# Redesigning a minibinder for a Bacteroidota acyl-CoA thioester hydrolase

The target is an acyl-CoA thioester hydrolase from Bacteroidota.

Target sequence: MSAVFKSKVPIQVRFNDVDIIGHVSNTVYLNYYDAGKMDYFDQVIPEIDFSGLAVVGASIKIDYLKPIFMRYNIYVETRISVLGNKSFTMEHLLINSDNGDLLSTCTAVVVCFDIKAQTSCVIPDDWRKRIIEFEGEQLIIK

Starting binder sequence: GEIFFEVVSSSGPSSYGYRLYLKLNIESEDTFSIKITVEKDGREVEVTLYFPKDDPSYKSKVKAAIDELMALLN

Backbone model:
């Protein structure tokens, strides 16, 4: 059964994203996935307050499947696949909207972090509730 | 003599493909590390960079290292 992605955000490829060879530089993909992450939270937890809390990427895995050129129309799909106590796993797809090509994938483990205490912390209950409601049965809860 | 060569495996266009893995670890109260692993075509290179907690340039150093590792596999 294929995973369902309910969050989608168009990405504007900018002139400065592209290297001398004419491709989007590989490290710029990190910025595109960050945009997907922020759009996800804007949709799922629109009242989210980052006062005192941060979300920190503990690990990131990116597969670069096809190059991206400046005039491509692309978007990022995002979901949370695993919800833990202090962390959650985000999955992203980077897709060419003109032809449906899968250009890249990303899996990121993200940790809730208490800025004042400088340590990881439990995911707030209202965040958990929203994520569970949004993702539904496909969400793996640990 | 005769020769032929051949090659490699790959699943088609994935021969462009790189895999990047980044892992952040807290090393001490005032230092952290980021392990950077890049893989292409069954070959793998990696480096671990160490940073003081307040290094404002760690992201640019990580990006530069990613580029160097990818170039090694080109």
């Amino acid at each position: 059964m294929s995973a369902v992605f309910k969050s989608k955000v168009p990405i504007q490829v900018r002139f400065n994203d592209v290297d001398i060879i004419g491709h989007v530089s590989n490290t710029v993909y990190l910025n595109y996935y960050d945009a997907g992450k922020m759009d996800y939270f804007d949709q799922v937890i629109p009242e989210i307050d980052f006062s005192g809390l941060a979300v920190v990427g503990a690990s990131i895995k990116i597969d670069y499947l096809k190059p991206i050129f400046m005039r491509y129309n692309i978007y990022v799909e995002t979901r949370i696949s695993v919800l833990g106590n202090k962390s959650f796993t985000m999955e992203h797809l980077l897709i060419n909207s003109d032809n449906g090509d899968l250009l890249s994938t990303c899996t990121a483990v993200v940790v809730c972090f208490d800025i004042k205490a400088q340590t990881s912390c439990v995911i707030p209950d209202d965040w958990r509730k929203r994520i569970i409601e949004f993702e539904g049965e496909q969400l793996i809860i640990k | 003599g005769e020769i032929f060569f051949e090659v490699v495996s790959s699943s088609g266009p994935s021969s462009y493909g790189y895999r990047l893995y980044l892992k952040l670890n807290i090393e001490s109260e005032d230092t952290f590390s980021i392990k950077i692993t890049v893989e292409k075509d069954g070959r793998e290179v990696e480096v671990t960079l160490y940073f003081p907690k307040d290094d404002p340039s760690y992201k640019s150093k990580v990006k530069a290292a990613i580029d160097e590792l990818m170039a090694l596999l080109n």

All structures and binding changes described here are computational predictions, unconfirmed by measurement.

## Round 1: Val7Phe and Lys53Arg

Both substitutions lie in binder loops. Val7 has no stable contact with the target, and Lys53 grazes target Gln118.

Bottom line on this pair: improved predicted binding. The binder repositions, Arg53 hydrogen-bonds to target Gln118, and Phe7 finds no stable partner. Arginine's reach and extra donors may help, though its effect is not isolated. Both substitutions enter the baseline, the best design so far.

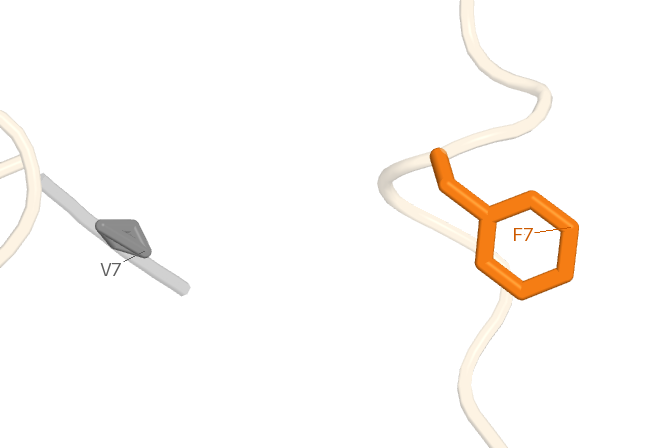
Val7Phe, with the old binder overlaid on the new pose and no target residue near enough to draw; close-ups show old side chains in gray, new ones in orange and target residues in blue. Here and below, any dashes link polar atoms that lie close in one sampled model; only those that persist from model to model count as bonds in the text.

## Round 2: Tyr16Pro and Tyr18Gln

Binder loop residue Tyr16 rests against target Lys66 and Pro67. Tyr18, in the binder's first strand, meets target Tyr64 through both side-chain packing and a backbone hydrogen bond.

What these substitutions do to predicted binding is weaken it greatly. In an altered pose, Pro16 keeps only target Pro67. Gln18 retains the backbone bond and hydrogen-bonds to target Asn26, but loses the Tyr64 packing. The new bond may not repay the lost contact surface. The baseline stands.

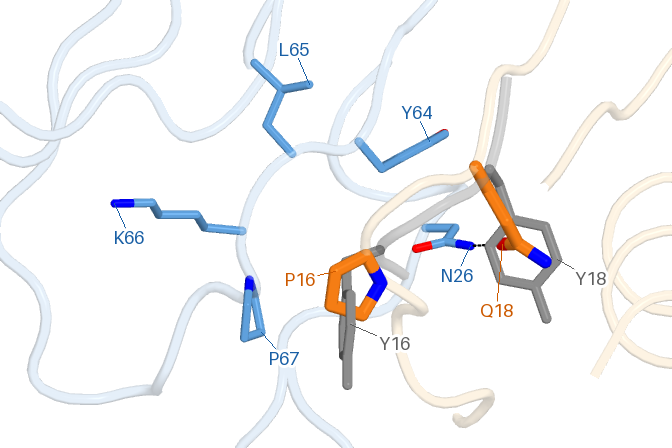
Tyr18Gln and Tyr16Pro with target Asn26, Tyr64, Leu65, Lys66 and Pro67.

## Round 3: Ser9Ala and Lys63Arg

Ser9, in a binder loop, has no lasting target contact. Lys63, in the binder's first helix, leans on target Thr27.

Here is the call for this pair: predicted binding is down. The binder moves, and Arg63 adds contact with target Leu30 and a hydrogen bond to Asn31, while Ala9 remains unengaged. These gains do not explain the decline. Neither substitution is kept.

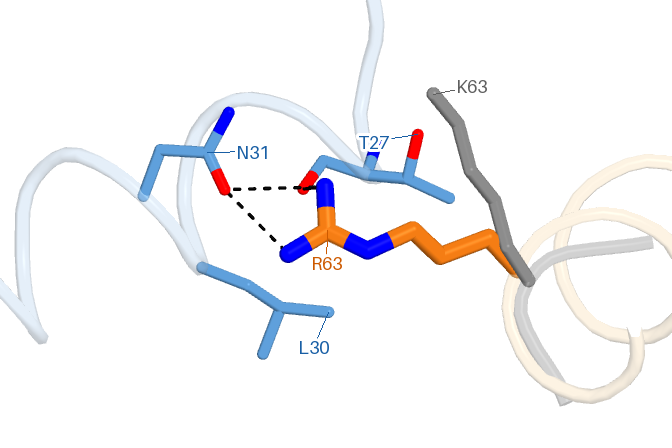
Lys63Arg with target Thr27, Leu30 and Asn31.

## Round 4: Glu2Pro and Ser9Gly

Neither of the binder's loop residues Glu2 and Ser9 touches the target consistently.

Bottom line on these two: predicted binding essentially unaffected. Pro2 meets target Phe50, Gly9 skims target Asn16, Asp17, Ser25 and Val28, and binder Phe5 reaches target Ile60. These contacts may be too light to matter. The baseline is unchanged.

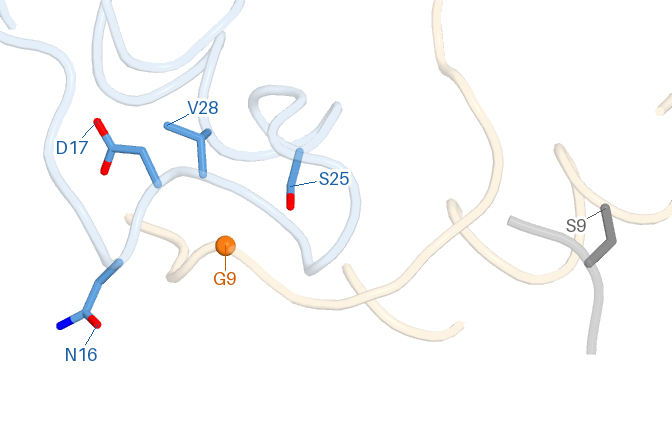
Ser9Gly with target Asn16, Asp17, Ser25 and Val28, the old binder overlaid on the new pose.

## Round 5: Tyr21Lys and Leu22Ala

In the binder's first strand, Tyr21 lies against target Lys61. Leu22 contacts target Ile60 through its side chain and a backbone hydrogen bond.

What this pair does to predicted binding is weaken it. The binder resettles, with Ala22 keeping the backbone bond but losing the packing. Lys21 still touches target Lys61, bringing like charges together. Either repulsion or lost hydrophobic contact could be responsible. Both substitutions are dropped.

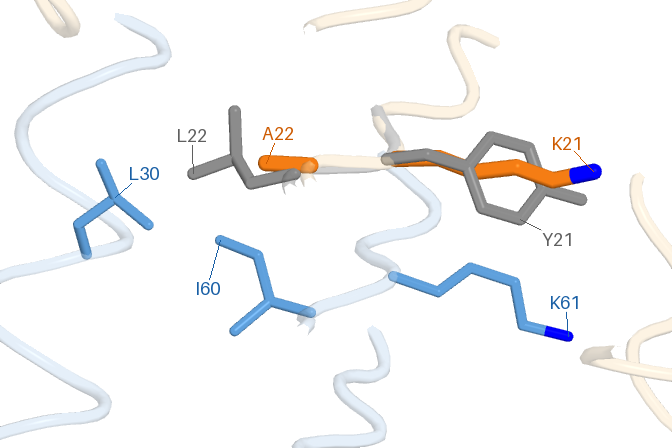
Leu22Ala and Tyr21Lys with target Leu30, Ile60 and Lys61.

## Round 6: Leu20Asp and Tyr21Leu

Binder Leu20 pairs its backbone with target Ile62 and nestles against that residue's side chain. Its strand neighbor Tyr21 contacts target Lys61.

Here is the call for these substitutions: predicted binding is sharply down. The model cannot place the variant reliably, so its contacts are unknown. Aspartate is plausibly a poor fit beside hydrophobic Ile62, and losing the tyrosine ring may add to the cost. The baseline stays.

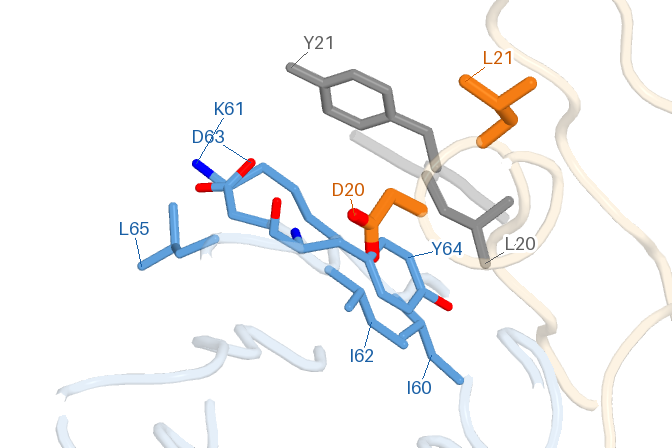
Leu20Asp and Tyr21Leu, overlaid on the earlier pose, with target Ile60 through Leu65.

## Round 7: Ile3Phe and Tyr16Pro

Ile3, in the binder's N-terminal loop, has no stable target partner. Tyr16 sits against target Lys66 and Pro67.

Bottom line on this combination: greatly improved predicted binding. In a new pose, Phe3 settles among target Asp34, Lys37, Met38, Phe41 and Val55, and Pro16 contacts target Leu65, Lys66 and Pro67. Binder Ser10 and Pro13 gain hydrogen bonds to the backbones of target Asn16 and Asn26, respectively.

The aromatic ring probably anchors the loop in a largely nonpolar patch, though the two substitutions share the credit. Pro16 is evidently acceptable here, which casts suspicion on Gln18 in round 2. Both substitutions join the baseline.

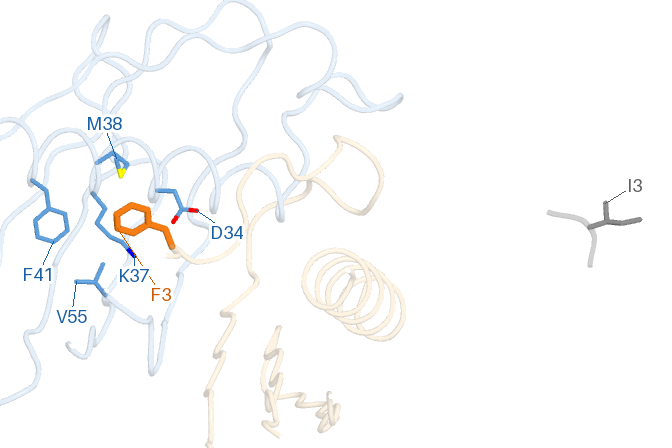
Ile3Phe with target Asp34, Lys37, Met38, Phe41 and Val55, the old binder overlaid on the new pose.

## Round 8: Gly12Pro and Leu24His

Binder loop residue Gly12 brushes target Asp19 and Ser25. Strand residue Leu24 touches target Ala58 and pairs with its backbone.

What these two do to predicted binding is weaken it severely. His24 keeps both interactions, and Pro12 grazes only target Asp19. As the binder moves, its N-terminal grip loosens: Phe3 loses target Met38 and Val55, and the Phe7 backbone loses a hydrogen bond to target Asn31. Proline may restrict the loop, or histidine may be too polar for its site. Neither is retained.

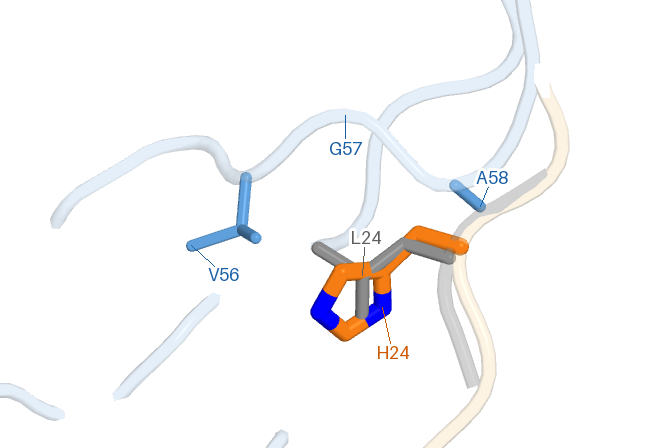
Leu24His with target Val56, Gly57 and Ala58.

## Round 9: Phe5Arg and Leu20Trp

In the binder's loop, Phe5 rests on target Leu30 while its backbone hydrogen-bonds to target Asp34. Strand residue Leu20 packs and pairs with target Ile62.

Here is the call for this pair: predicted binding is far down. No dependable placement emerges. Arginine would put charge against a hydrophobic residue, and tryptophan may crowd the strand pairing. Together with round 6, this suggests that position 20 is sensitive to both size and polarity, although neither round isolates it. The baseline holds.

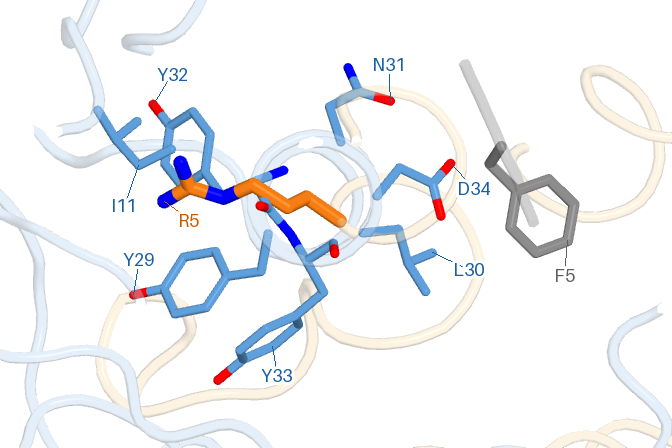
Phe5Arg, overlaid on the earlier pose, with target Ile11 and Tyr29 through Asp34.

## Round 10: Pro13Met and Leu24Gln

Binder loop residue Pro13 shares a backbone hydrogen bond with target Asn26. Leu24 has one with target Ala58, along with side-chain contact.

Bottom line on these substitutions: poorer predicted binding. Met13 adds hydrogen bonding to target Asn26 through its backbone, while Gln24 keeps the strand pairing but loses the packing. Binder Lys63 gains target Leu30 and Asn31, yet the N-terminal contacts lost in round 8 disappear again. Position 24 may prefer a nonpolar side chain, or the loop may need Pro13's rigidity. Both are set aside.

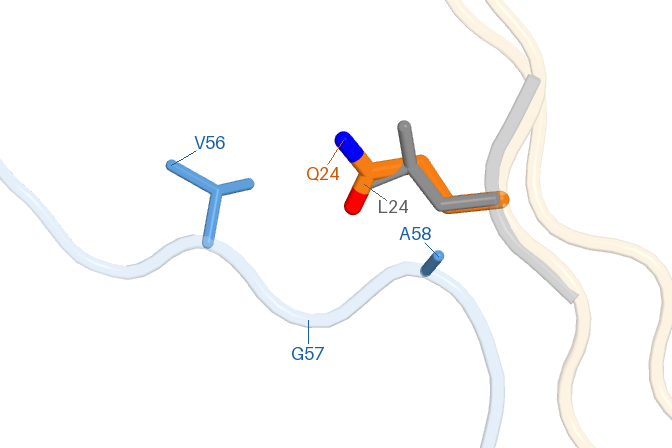
Leu24Gln with target Val56, Gly57 and Ala58.

## Round 11: Gly17Pro and Arg53Leu

Gly17, in the binder's first strand, pairs its backbone with target Tyr64. Loop residue Arg53 now only skims target Gln118.

What this combination does to predicted binding is weaken it greatly. Pro17 loses the backbone bond and merely brushes target Tyr64 and Leu65, while Leu53 has no stable contact. The binder slips, shedding the same N-terminal contacts. Proline lacks an amide hydrogen and restricts backbone angles, so it likely disturbs a pairing that glycine accommodates. The baseline remains.

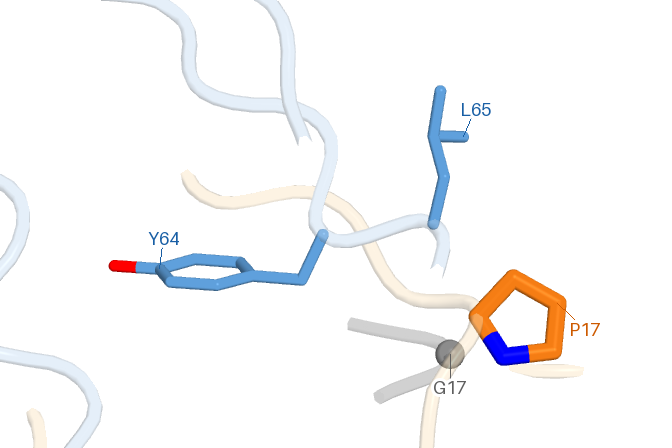
Gly17Pro with target Tyr64 and Leu65.

## Round 12: Ser14Pro and Pro16Phe

In the binder's loop, Ser14 hydrogen-bonds to target Asp19 and touches His23. Pro16 lies against target Leu65, Lys66 and Pro67.

Here is the call for these two: predicted binding is down. Pro14 loses the hydrogen bond and only grazes target His23 and Asn26, while Phe16 gives up target Leu65. The binder moves and its N-terminal grip loosens again. Removing the hydroxyl that serves the aspartate is a plausible cause, as is reshaping the loop. Neither substitution advances.

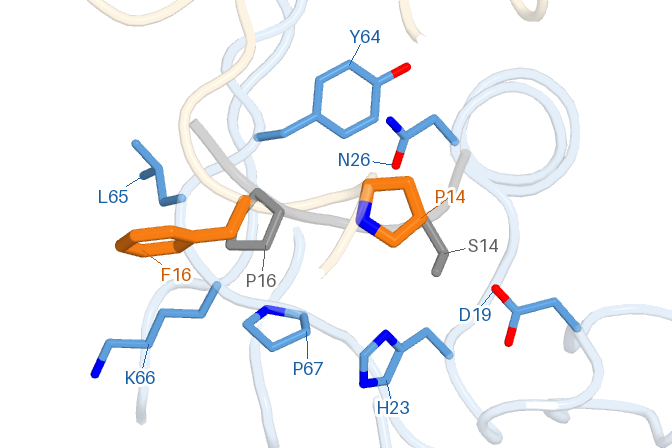
Pro16Phe and Ser14Pro with target Asp19, His23, Asn26 and Tyr64 through Pro67.

## Round 13: Ser15Tyr and Tyr21Ile

The backbone of binder loop residue Ser15 hydrogen-bonds to target Asn26. Strand residue Tyr21 rests against target Lys61.

Bottom line on this pair: much poorer predicted binding. Tyr15 keeps the bond and adds target Ile21 and His23, and binder Ile21 still touches target Lys61. Binder Phe4 gains target Lys37 and Val55 as Phe3 loses Val55. The contacts do not explain so large a drop. Every replacement of Tyr21 accompanies a predicted decline, so its ring may suit the lysine particularly well. The baseline stands.

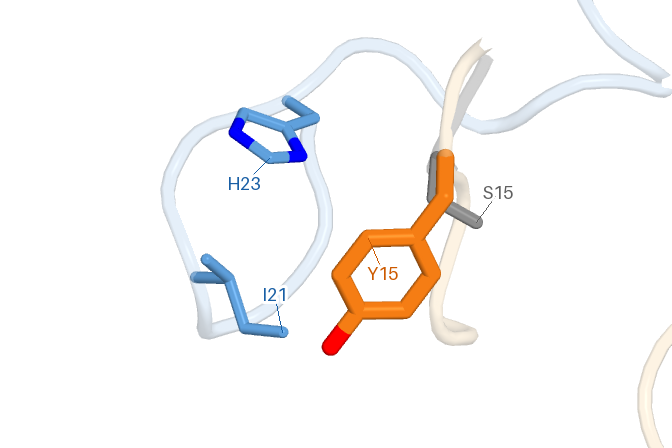
Ser15Tyr with target Ile21 and His23.

## Round 14: Gly1Leu and Ser14Leu

The binder's terminal Gly1 lightly touches target Ala54 and Val55. Ser14 contacts target His23 and hydrogen-bonds to Asp19.

What these substitutions do to predicted binding is weaken it drastically. The variant has no trustworthy modelled position. Leucine, like proline, has no hydroxyl to offer target Asp19, which may explain the result, though added bulk at position 1 could contribute. Both are discarded.

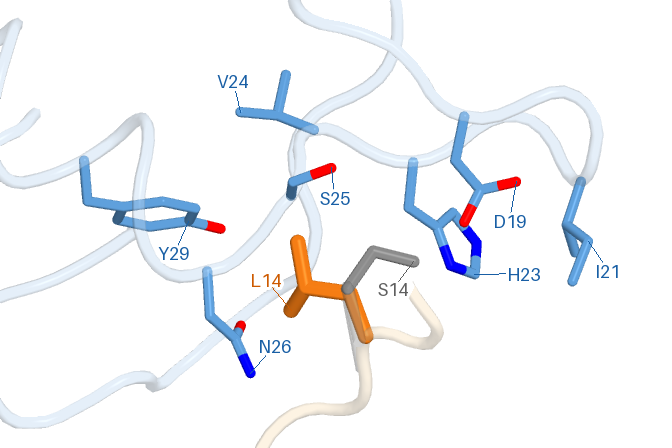
Ser14Leu with target Asp19, Ile21, His23 through Asn26, and Tyr29.

## Round 15: Ser10Asn and Gly17Ala

Binder loop residue Ser10 touches target Asn16 and Asp17 and forms hydrogen bonds with target Asn16 and Ser25. Gly17 pairs with the target Tyr64 backbone.

Here is the call for this combination: predicted binding is steeply down. Ala17 preserves the pairing, but Asn10 has no stable contact, and the displaced binder again loses its round 8 set of N-terminal contacts. Asparagine may be too large for serine's niche. Position 17 may also need glycine's flexibility, which neither alanine nor proline offers. The baseline is unchanged.

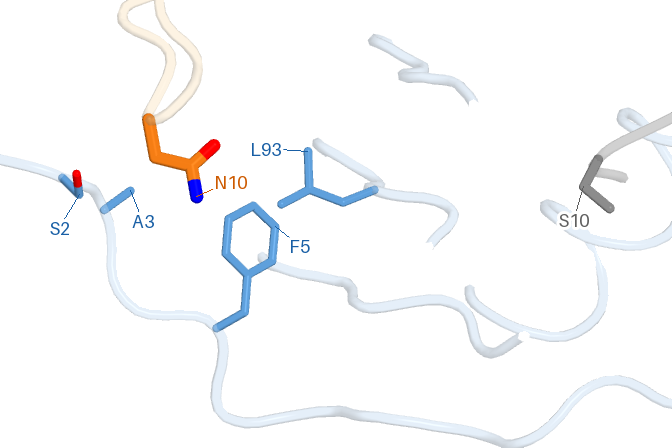
Ser10Asn with target Ser2, Ala3, Phe5 and Leu93, the old binder overlaid on the new pose.

## Round 16: Glu2Pro and Phe5Trp

In the binder's N-terminal loop, Glu2 now brushes target Val55 and Val56. Phe5 contacts target Leu30, and its backbone hydrogen-bonds to target Asp34.

Bottom line on these two: improved predicted binding. Pro2 sits against target Val56, and Trp5 keeps both interactions while extending to target Ile60. The binder's Glu6 backbone bonds to target Asn31 and its Lys23 meets target Ser59, although Phe3 releases target Met38.

The larger ring plausibly bridges two hydrophobic residues, while proline offers valine a nonpolar partner. Glu2Pro brings no predicted gain in round 4, but its companion and the baseline differ there, so the credit cannot be divided. Both substitutions are adopted.

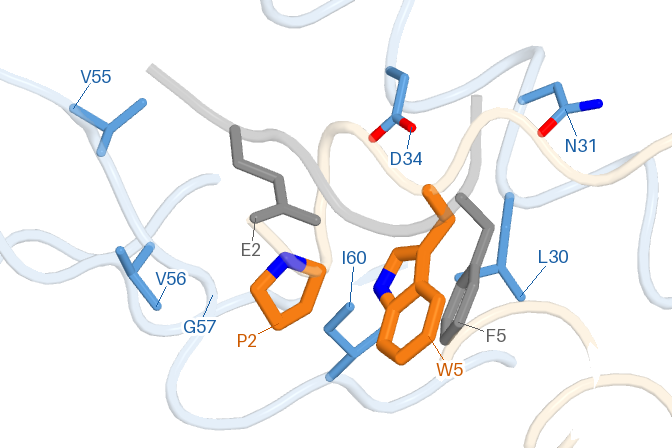
Phe5Trp and Glu2Pro with target Leu30, Asn31, Asp34, Val55, Val56, Gly57 and Ile60.

## Round 17: Phe3Ile and Ser14Pro

Binder Phe3 now sits among target Lys37, Phe41, Val55, Val56 and Val110. Farther along the loop, Ser14 engages target Asp19 and His23.

What this pair does to predicted binding is weaken it greatly. Ile3 has no stable contact, and Pro14 keeps target His23 without the Asp19 bond. The binder moves, separating Pro2 from target Val56, Phe4 from target Met38 and the Trp5 backbone from target Asp34. This supports Phe3 as an anchor, though losing Ser14 probably costs something too. Neither substitution is kept.

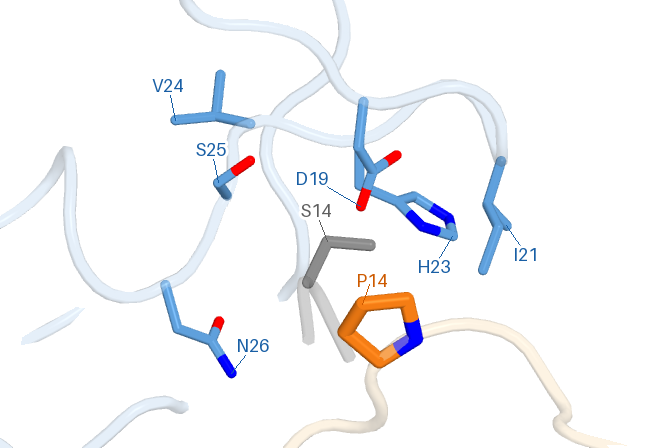
Ser14Pro with target Asp19, Ile21 and His23 through Asn26.

## The best design

The round 16 design is the best overall, carrying Glu2Pro, Ile3Phe, Phe5Trp, Val7Phe, Tyr16Pro and Lys53Arg. Its interface is confidently modelled, and its predicted binding is far better than the starting binder's.

Final binder sequence: GPFFWEFVSSSGPSSPGYRLYLKLNIESEDTFSIKITVEKDGREVEVTLYFPRDDPSYKSKVKAAIDELMALLN

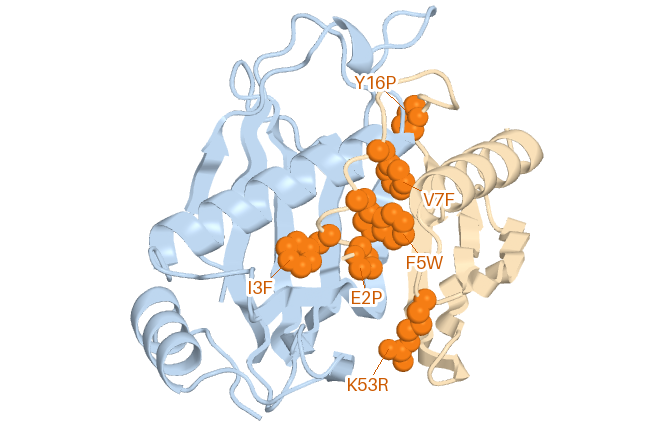
The final complex, with the target in pale blue, the binder in pale orange and side chains that differ from the start as orange spheres.

## What this target wants from a binder

The predictions favor a nonpolar, aromatic N-terminal loop. Binder Phe3 occupies the patch around target Phe41 and Val55, with Pro2 against target Val56 and Phe4 against target Met38. Trp5 spans target Leu30 and Ile60, and Phe7 covers target Thr27 and Leu30.

They also favor a binder strand paired with the target backbone from Ala58 to Tyr64. Binder positions 20, 22 and 24 appear to suit leucine, position 17 glycine, and positions 18 and 21 tyrosine. Binder Arg19 forms a salt bridge with target Asp63. In the connecting loop, small serines are favored at 10, 14 and 15, especially the hydroxyl facing target Asp19, and Pro16 fits target Leu65 through Pro67. The binder's helix adds Lys63 and Ile66 against target Thr27, and Met70 against target Asn26 and Tyr64.

The predictions disfavor polar, charged or poorly sized replacements for the strand leucines, proline at 14 or 17, and changes that dislodge the aromatic loop. Extra contacts alone do not ensure better predicted binding. Because every round changes a pair of residues, these preferences for individual positions remain inferences.